The starting design was a 77-residue minibinder set against a tetratricopeptide repeat protein from Nitrospirota.

Target sequence: MSDPVTHASNQTVHPAERYERGIALKKAGLYKAAIEQLELATVDRSLAVKAYAQIGLCYKLSGRYEEAVPAFQQALKATPVSSKETVQILYVLGRTLESLGRIAETLEAYRWIRREDSEYRDVAERIERLSTRRPTVPAKTS

Starting sequence: MIEEKLTLEEAKKELEEIKKNAEKGDELYAENDDPGKPQPVKFKIDAETTENEIYFLEADLLELKEDGYYFVLRKKE

Predicted complex (target, then binder):
Amino acid sequence: MSDPVTHASNQTVHPAERYERGIALKKAGLYKAAIEQLELATVDRSLAVKAYAQIGLCYKLSGRYEEAVPAFQQALKATPVSSKETVQILYVLGRTLESLGRIAETLEAYRWIRREDSEYRDVAERIERLSTRRPTVPAKTS
Amino acid sequence: MIEEKLTLEEAKKELEEIKKNAEKGDELYAENDDPGKPQPVKFKIDAETTENEIYFLEADLLELKEDGYYFVLRKKE
């Protein structure tokens, strides 16, 4: 919870200005401050997809991959999300999940992308590699 | 013709420059010393590439750098 100082941040600063501030802070490498501004922009439906995606990018750029995942997922749930935005967000989410070793979720994201654009980036090749490794997760712990 | 190996920060700057000067035909791509890695990874950047797309491309550059890729700028004559 913030001090009385946050009363000034409750002034009617438009979400679009919050978004622009967040982008500038992200470019300056001030990821914590960027996330704070971007969260305030998420209240505007027209910005929500972009704002959540940028929050995810801020977490990722600061090495906080586990926290990036729910931010990207919130971007995907915000409406409206175009097919182009969906593919872009799913790719970054998939790469993040792959780095975390969450392979089943990774494949789910990549397969969605392949259905939309069968030649998107290196997705088809990554699906092939990850599918042929056959992690033993489906095998029950006996 | 001329290929320059770039750092991550240089590659980020080139995303904006290639978009700005799309008619020059400069290309940015990524390669890896591991022949088993998918390569070259070409970045599709033109005058219609949006600022949001640039942000996602910057994230892609970081991912590739973490996977051991290096970046190459190919300048067209």

All structures here were computed, not measured, as was each verdict on whether a mutation strengthened binding, weakened it or left it alone.

The binder lay with its second helix against a largely helical surface. On that helix, Y55 rested on target I23 and Q54, F56 sat among target A53, L57, Q88, I89 and V92, and L62 leaned on target L61. Four acidic side chains formed salt bridges: E53 with target K84, D60 with target R121, E63 with target K60 and R95, and D67 with target R95 and R126. From a binder loop, P38 reached target D122. Each variant added one mutation to the running best, initially this design.

## Variant 1: L62N

L62N came out far ahead in the prediction and became the running best. The leucine had packed against target L61, which the asparagine only grazed. Elsewhere, binder V41 and F43 settled against target R121, and binder D67 drew near the like-charged target D122. A smaller, polar residue at this point on the helix may have let the binder seat itself better overall.

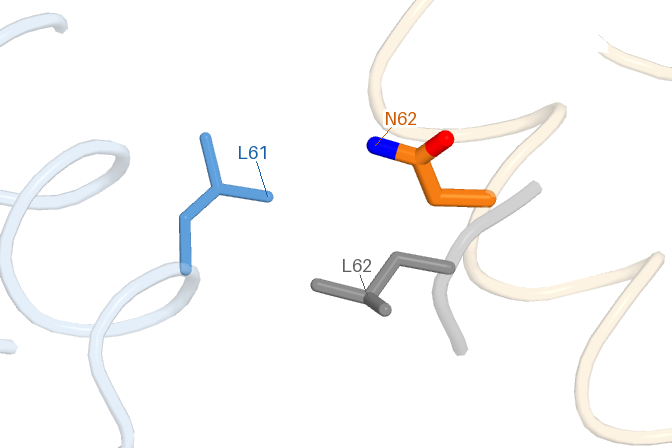
L62N beside target L61, with the old side chain in gray, the new one in orange and the target in blue. The close-ups each come from a single predicted structure, whose polar contacts are dashed; the text follows the consensus of the predictions, so the two can differ.

## Variant 2: N62F

At the same position, N62F fell far behind in the prediction, so asparagine stayed. The ring restored packing with target L61, but the binder shifted and, despite some new contacts, its D67 lost the salt bridges to target R95 and R126. Both leucine and phenylalanine had now trailed asparagine, suggesting that hydrophobic bulk here cost more than it returned.

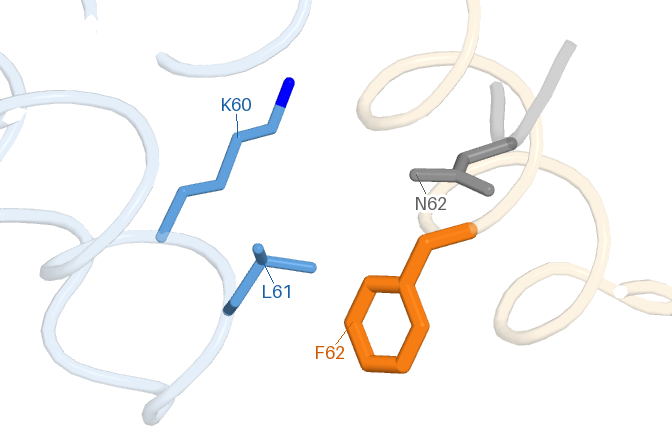
N62F with target K60 and L61.

## Variant 3: Y55R

The prediction put Y55R far behind the running best. The tyrosine had lain against target I23 and Q54, whereas with arginine the binder could not be placed reliably. A positive charge may be unwelcome near target lysines such as K27, though there were no dependable contacts to confirm it.

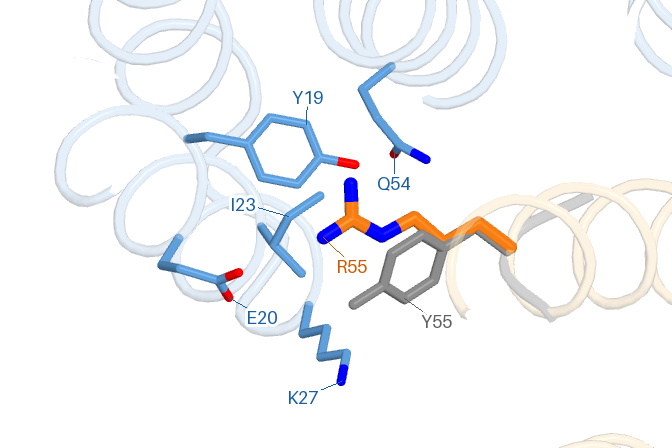
Y55R laid onto the earlier design's pose, with target Y19, E20, I23, K27 and Q54.

## Variant 4: V41W

V41W, on the binder's third strand, came out far behind. Valine had touched target R121; tryptophan kept that contact and reached target D122, while binder E53 gained packing with target Q88. These additions do not explain the result, although so large a ring may have been awkward to accommodate.

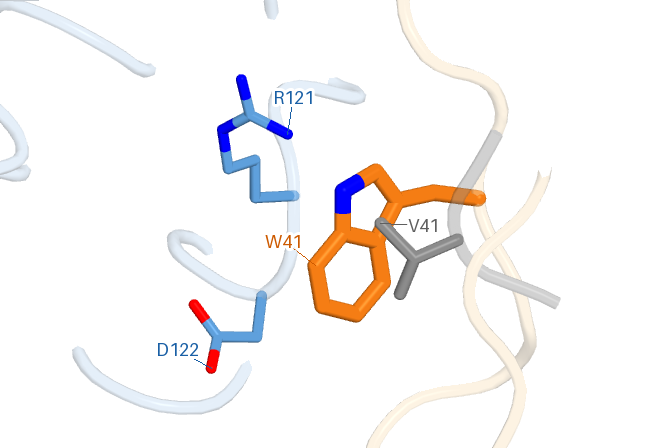
V41W with target R121 and D122.

## Variant 5: V41I

With V41I, the design moved far ahead in the prediction, and the mutation was carried forward alongside L62N. Isoleucine lay against target R121 just as valine had. It retains the branching near the backbone that suits a strand and adds a single carbon, so it plausibly filled the space more snugly without the bulk of tryptophan.

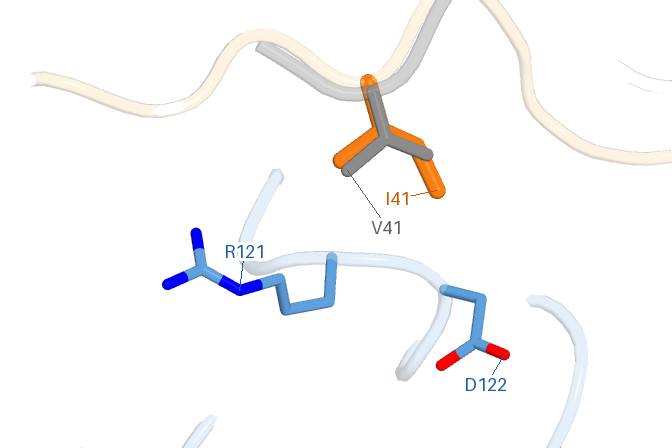
V41I with target R121 and D122.

## Variant 6: D60V

D60V landed far behind the new running best. Midway along the binder helix, aspartate had touched target Y91 and formed a salt bridge with target R121. Valine packed against both but had no charge to offer, and binder E63 lost its contact with target Y91. The missing charge pair was the likely cost.

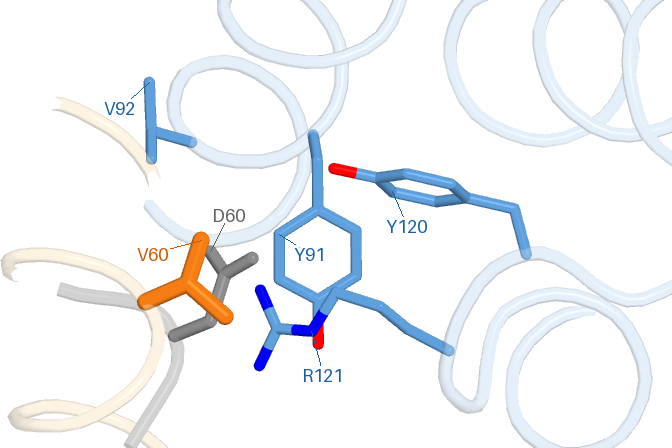
D60V among target Y91, V92, Y120 and R121.

## Variant 7: Y55E

Y55E came out far behind in the prediction and was not kept. The tyrosine had rested on target I23, K27 and Q54, but glutamate found no lasting partner. The binder also moved, its E53 gaining contact with target Q88 and its E63 losing contact with target Y91. In this design, apparently, nothing made up for the ring's packing.

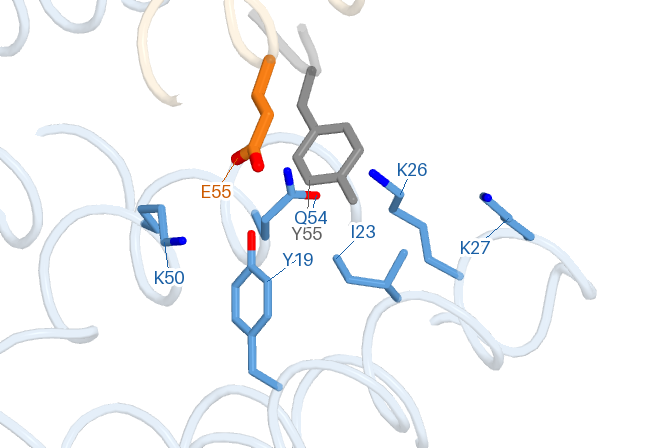
Y55E with target Y19, I23, K26, K27, K50 and Q54.

## Variant 8: E53D

E53D pulled ahead in the prediction and joined L62N and V41I in the running best. Early in the binder helix, glutamate had both packed against target K84 and paired with its charge. Aspartate, one carbon shorter, kept the salt bridge and added a hydrogen bond to target Q88. That bond may have outweighed the packing lost here and between binder F56 and target V92.

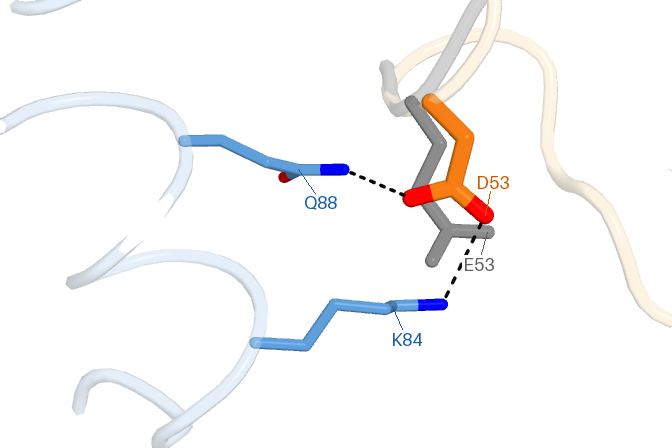
E53D with target K84 and Q88.

## Variant 9: K42A

K42A finished about level with the running best, which kept its lysine. Both residues only brushed target R121. Neighboring side chains on a strand point in opposite directions, so with binder I41 and F43 facing the target, position 42 probably faced mostly away.

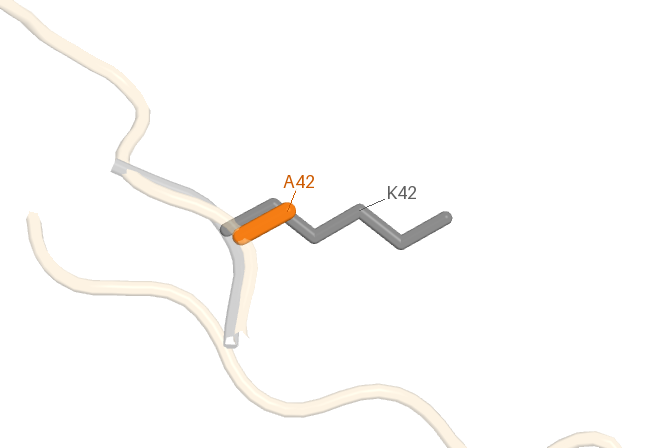
K42A, with no target residue close enough to be drawn.

## Variant 10: A59Y

The helix mutation A59Y dropped far behind in the prediction. Alanine had made only glancing contact with target L57 and V92. Tyrosine pressed against both, as well as target K60 and L61, and hydrogen-bonded to that lysine. However, binder N52 lost a hydrogen bond to target E85, and binder E63 parted from target Y91. The ring may have acted as a wedge where the helix needed to lie close.

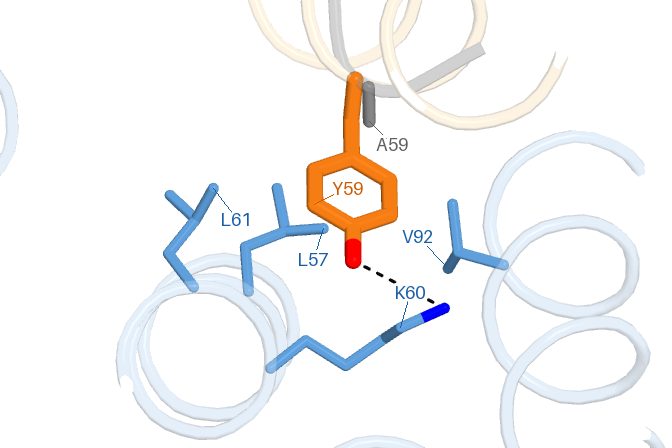
A59Y among target L57, K60, L61 and V92.

## Variant 11: L57S

L57S left the binder far behind the running best. Its leucine had scarcely met target R121, yet with serine no trustworthy placement emerged. So slight a contact cannot account for this. The leucine may instead have supported the binder's own fold, a job poorly suited to a small polar residue that is also less favorable in helices.

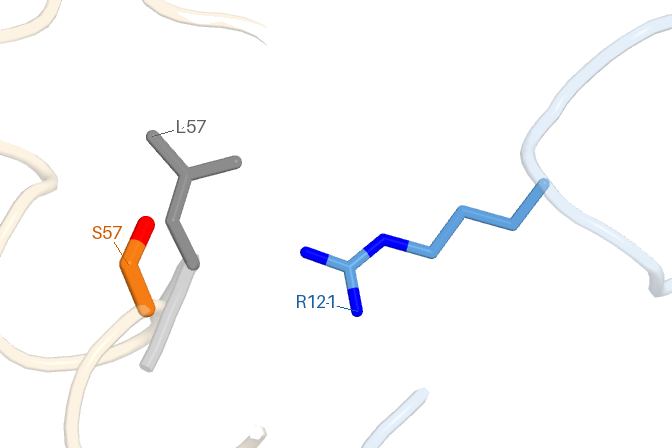
Binder L57S with target R121.

## Variant 12: F43Y

Back on the third strand, F43Y came out behind in the prediction. Tyrosine rested on target R121 as phenylalanine had, so the contacts leave the difference unexplained. Possibly the added hydroxyl was partly shielded from water without finding a partner.

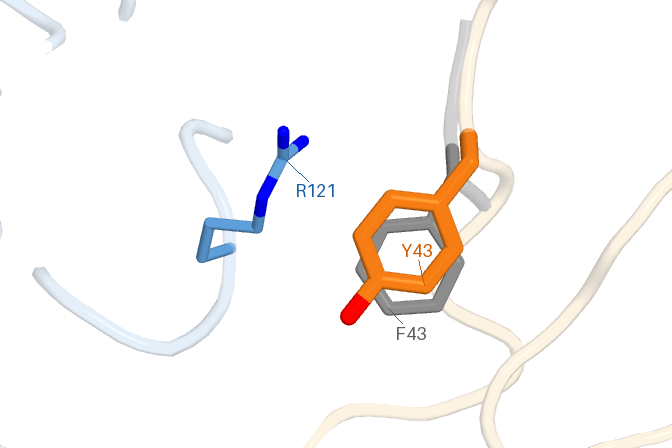
F43Y beside target R121.

## Variant 13: F43I

F43I also finished behind, and phenylalanine remained. The ring had packed against target R121, while isoleucine held no consistent contact with the target. Together with the tyrosine result, this suggested that the position favored the reach of an aromatic ring without a polar tip.

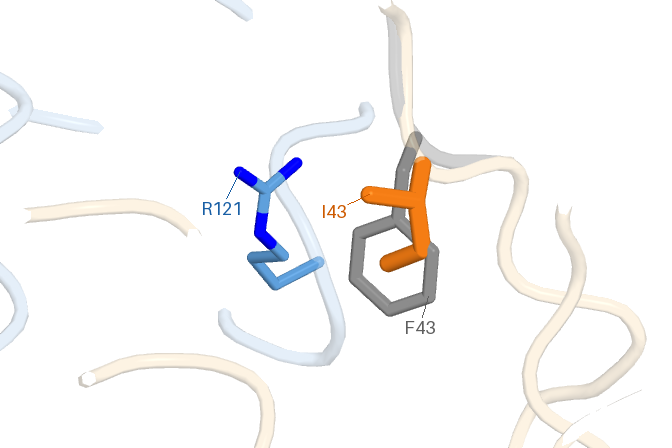
F43I beside target R121.

## Variant 14: F56L

The prediction placed F56L behind the running best. Phenylalanine had nestled among target A53, Q88 and I89, whereas leucine touched target L57 and Q88. The hydrogen bond from binder N52 to target E85 disappeared, as did the packing of binder E63 on target Y91. Although still hydrophobic, leucine probably filled this patch less completely.

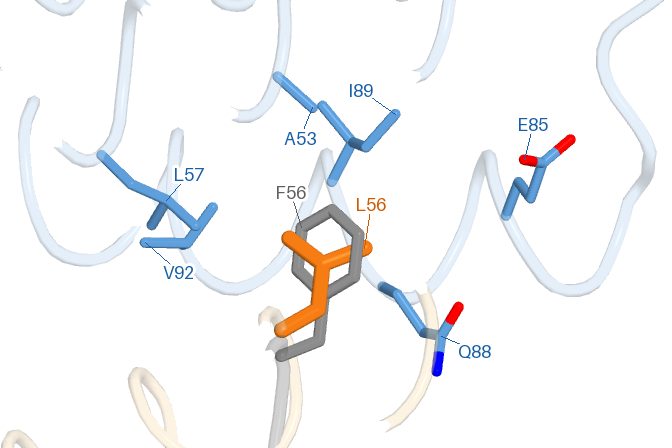
F56L among target A53, L57, E85, Q88, I89 and V92.

## Variant 15: D60E

D60E came out roughly even in the prediction, so aspartate was retained. Both acids touched target Y91, hydrogen-bonded to target Y120 and formed a salt bridge with target R121. The longer glutamate also packed against the latter two, with no evident benefit. Charge seemed to matter more here than exact length.

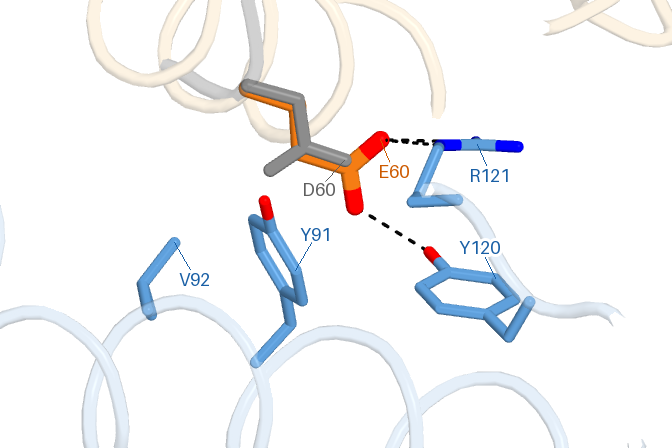
D60E with target Y91, V92, Y120 and R121.

## Variant 16: D60Y

D60Y sent the design far behind. The aspartate's contacts with target Y91, Y120 and R121 vanished, and the binder moved to a position where tyrosine met target L25. Binder P38 left target D122 and E125, and binder I41 left target R121. Like valine, tyrosine lacked the negative charge that appeared to anchor this position, and its size may have forced the move.

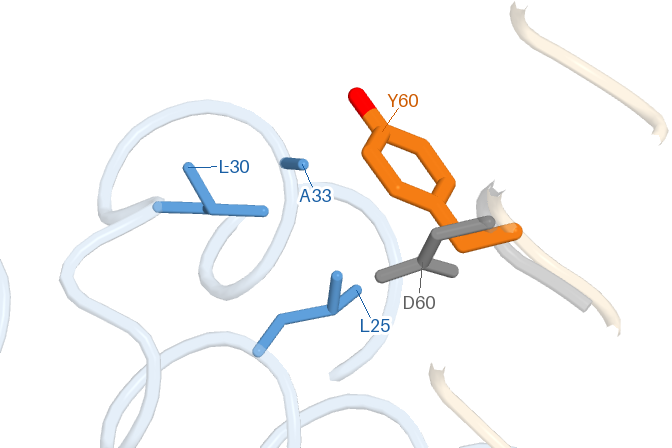
D60Y with the old binder laid onto the new pose, showing target L25, L30 and A33.

## Variant 17: L64R

In the prediction, L64R ended far behind. This leucine on the binder helix had only skimmed target Y91, R95, R121 and D122. Arginine formed a salt bridge with target D122, but brought its positive charge close to target R95, R121 and R126. Binder F56 gained some packing, while binder I41, D60 and E63 each lost some. Repulsion from the surrounding arginines probably outweighed the new bridge.

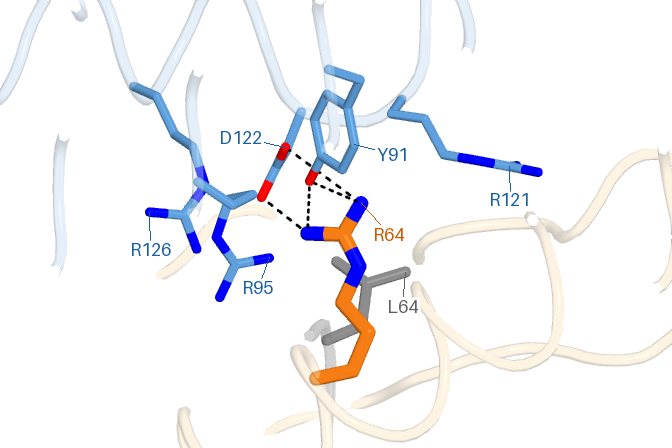
L64R among target Y91, R95, R121, D122 and R126.

## Variant 18: Y55E alongside D53

Y55E, now made in a binder carrying D53, came out about level in the prediction, and the running best kept its tyrosine. The ring had packed against target I23 and Q54. Glutamate held on to the latter and formed salt bridges with target K26 and K27, although binder N52 lost its hydrogen bond to target E85. This time the charge pairs apparently compensated for the ring. The same mutation had fallen far behind with binder E53 present, so its effect seemed to depend on that neighbor.

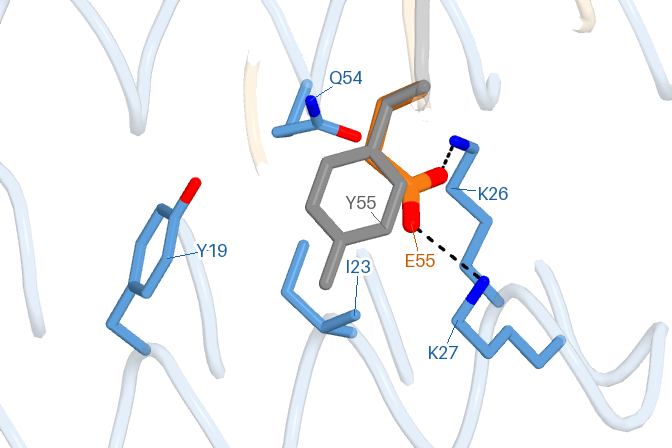
Y55E with target Y19, I23, K26, K27 and Q54.

## The best design and what the predictions favored

The overall best carried V41I, E53D and L62N, and came out far ahead of the start in the prediction, with a confidently modelled interface.

Final sequence: MIEEKLTLEEAKKELEEIKKNAEKGDELYAENDDPGKPQPIKFKIDAETTENDIYFLEADLNELKEDGYYFVLRKKE

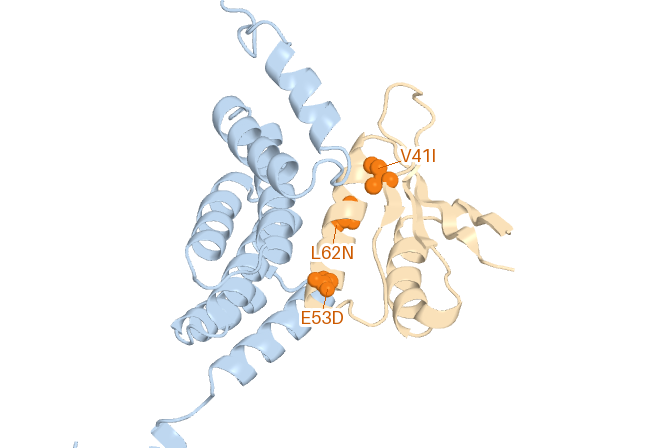
The whole final complex, with the target in pale blue, the binder in pale orange and the side chains that differ from the start as orange spheres.

The predictions favored a binder helix presenting acids to this target's lysines and arginines. At position 53, aspartate was preferred to glutamate and engaged target K84 and Q88. Position 60 accepted either acid for target Y120 and R121, but neither valine nor tyrosine. Binder E63 and D67 paired with the basic patch of target K60, R95 and R126, though neither was tested by mutation.

Around those charges, the predictions favored packing by side chains of matched size. Phenylalanine at 56 suited target A53, Q88 and I89, while isoleucine at 41 and phenylalanine at 43 suited target R121. Tyrosine at 55 covered target I23 and Q54, with glutamate a comparable alternative only alongside binder D53. Alanine at 59, asparagine at 62 and leucine at 57 were each preferred despite making little contact with the target.

The changes to avoid, by these predictions, were large rings at binder positions 41, 59 and 62, arginine at 55 or 64, serine at 57 and loss of the acid at 60. Several of these touched more of the target and still came out far behind, so the favored side chain was one whose size and charge fitted without unsettling the rest of the interface.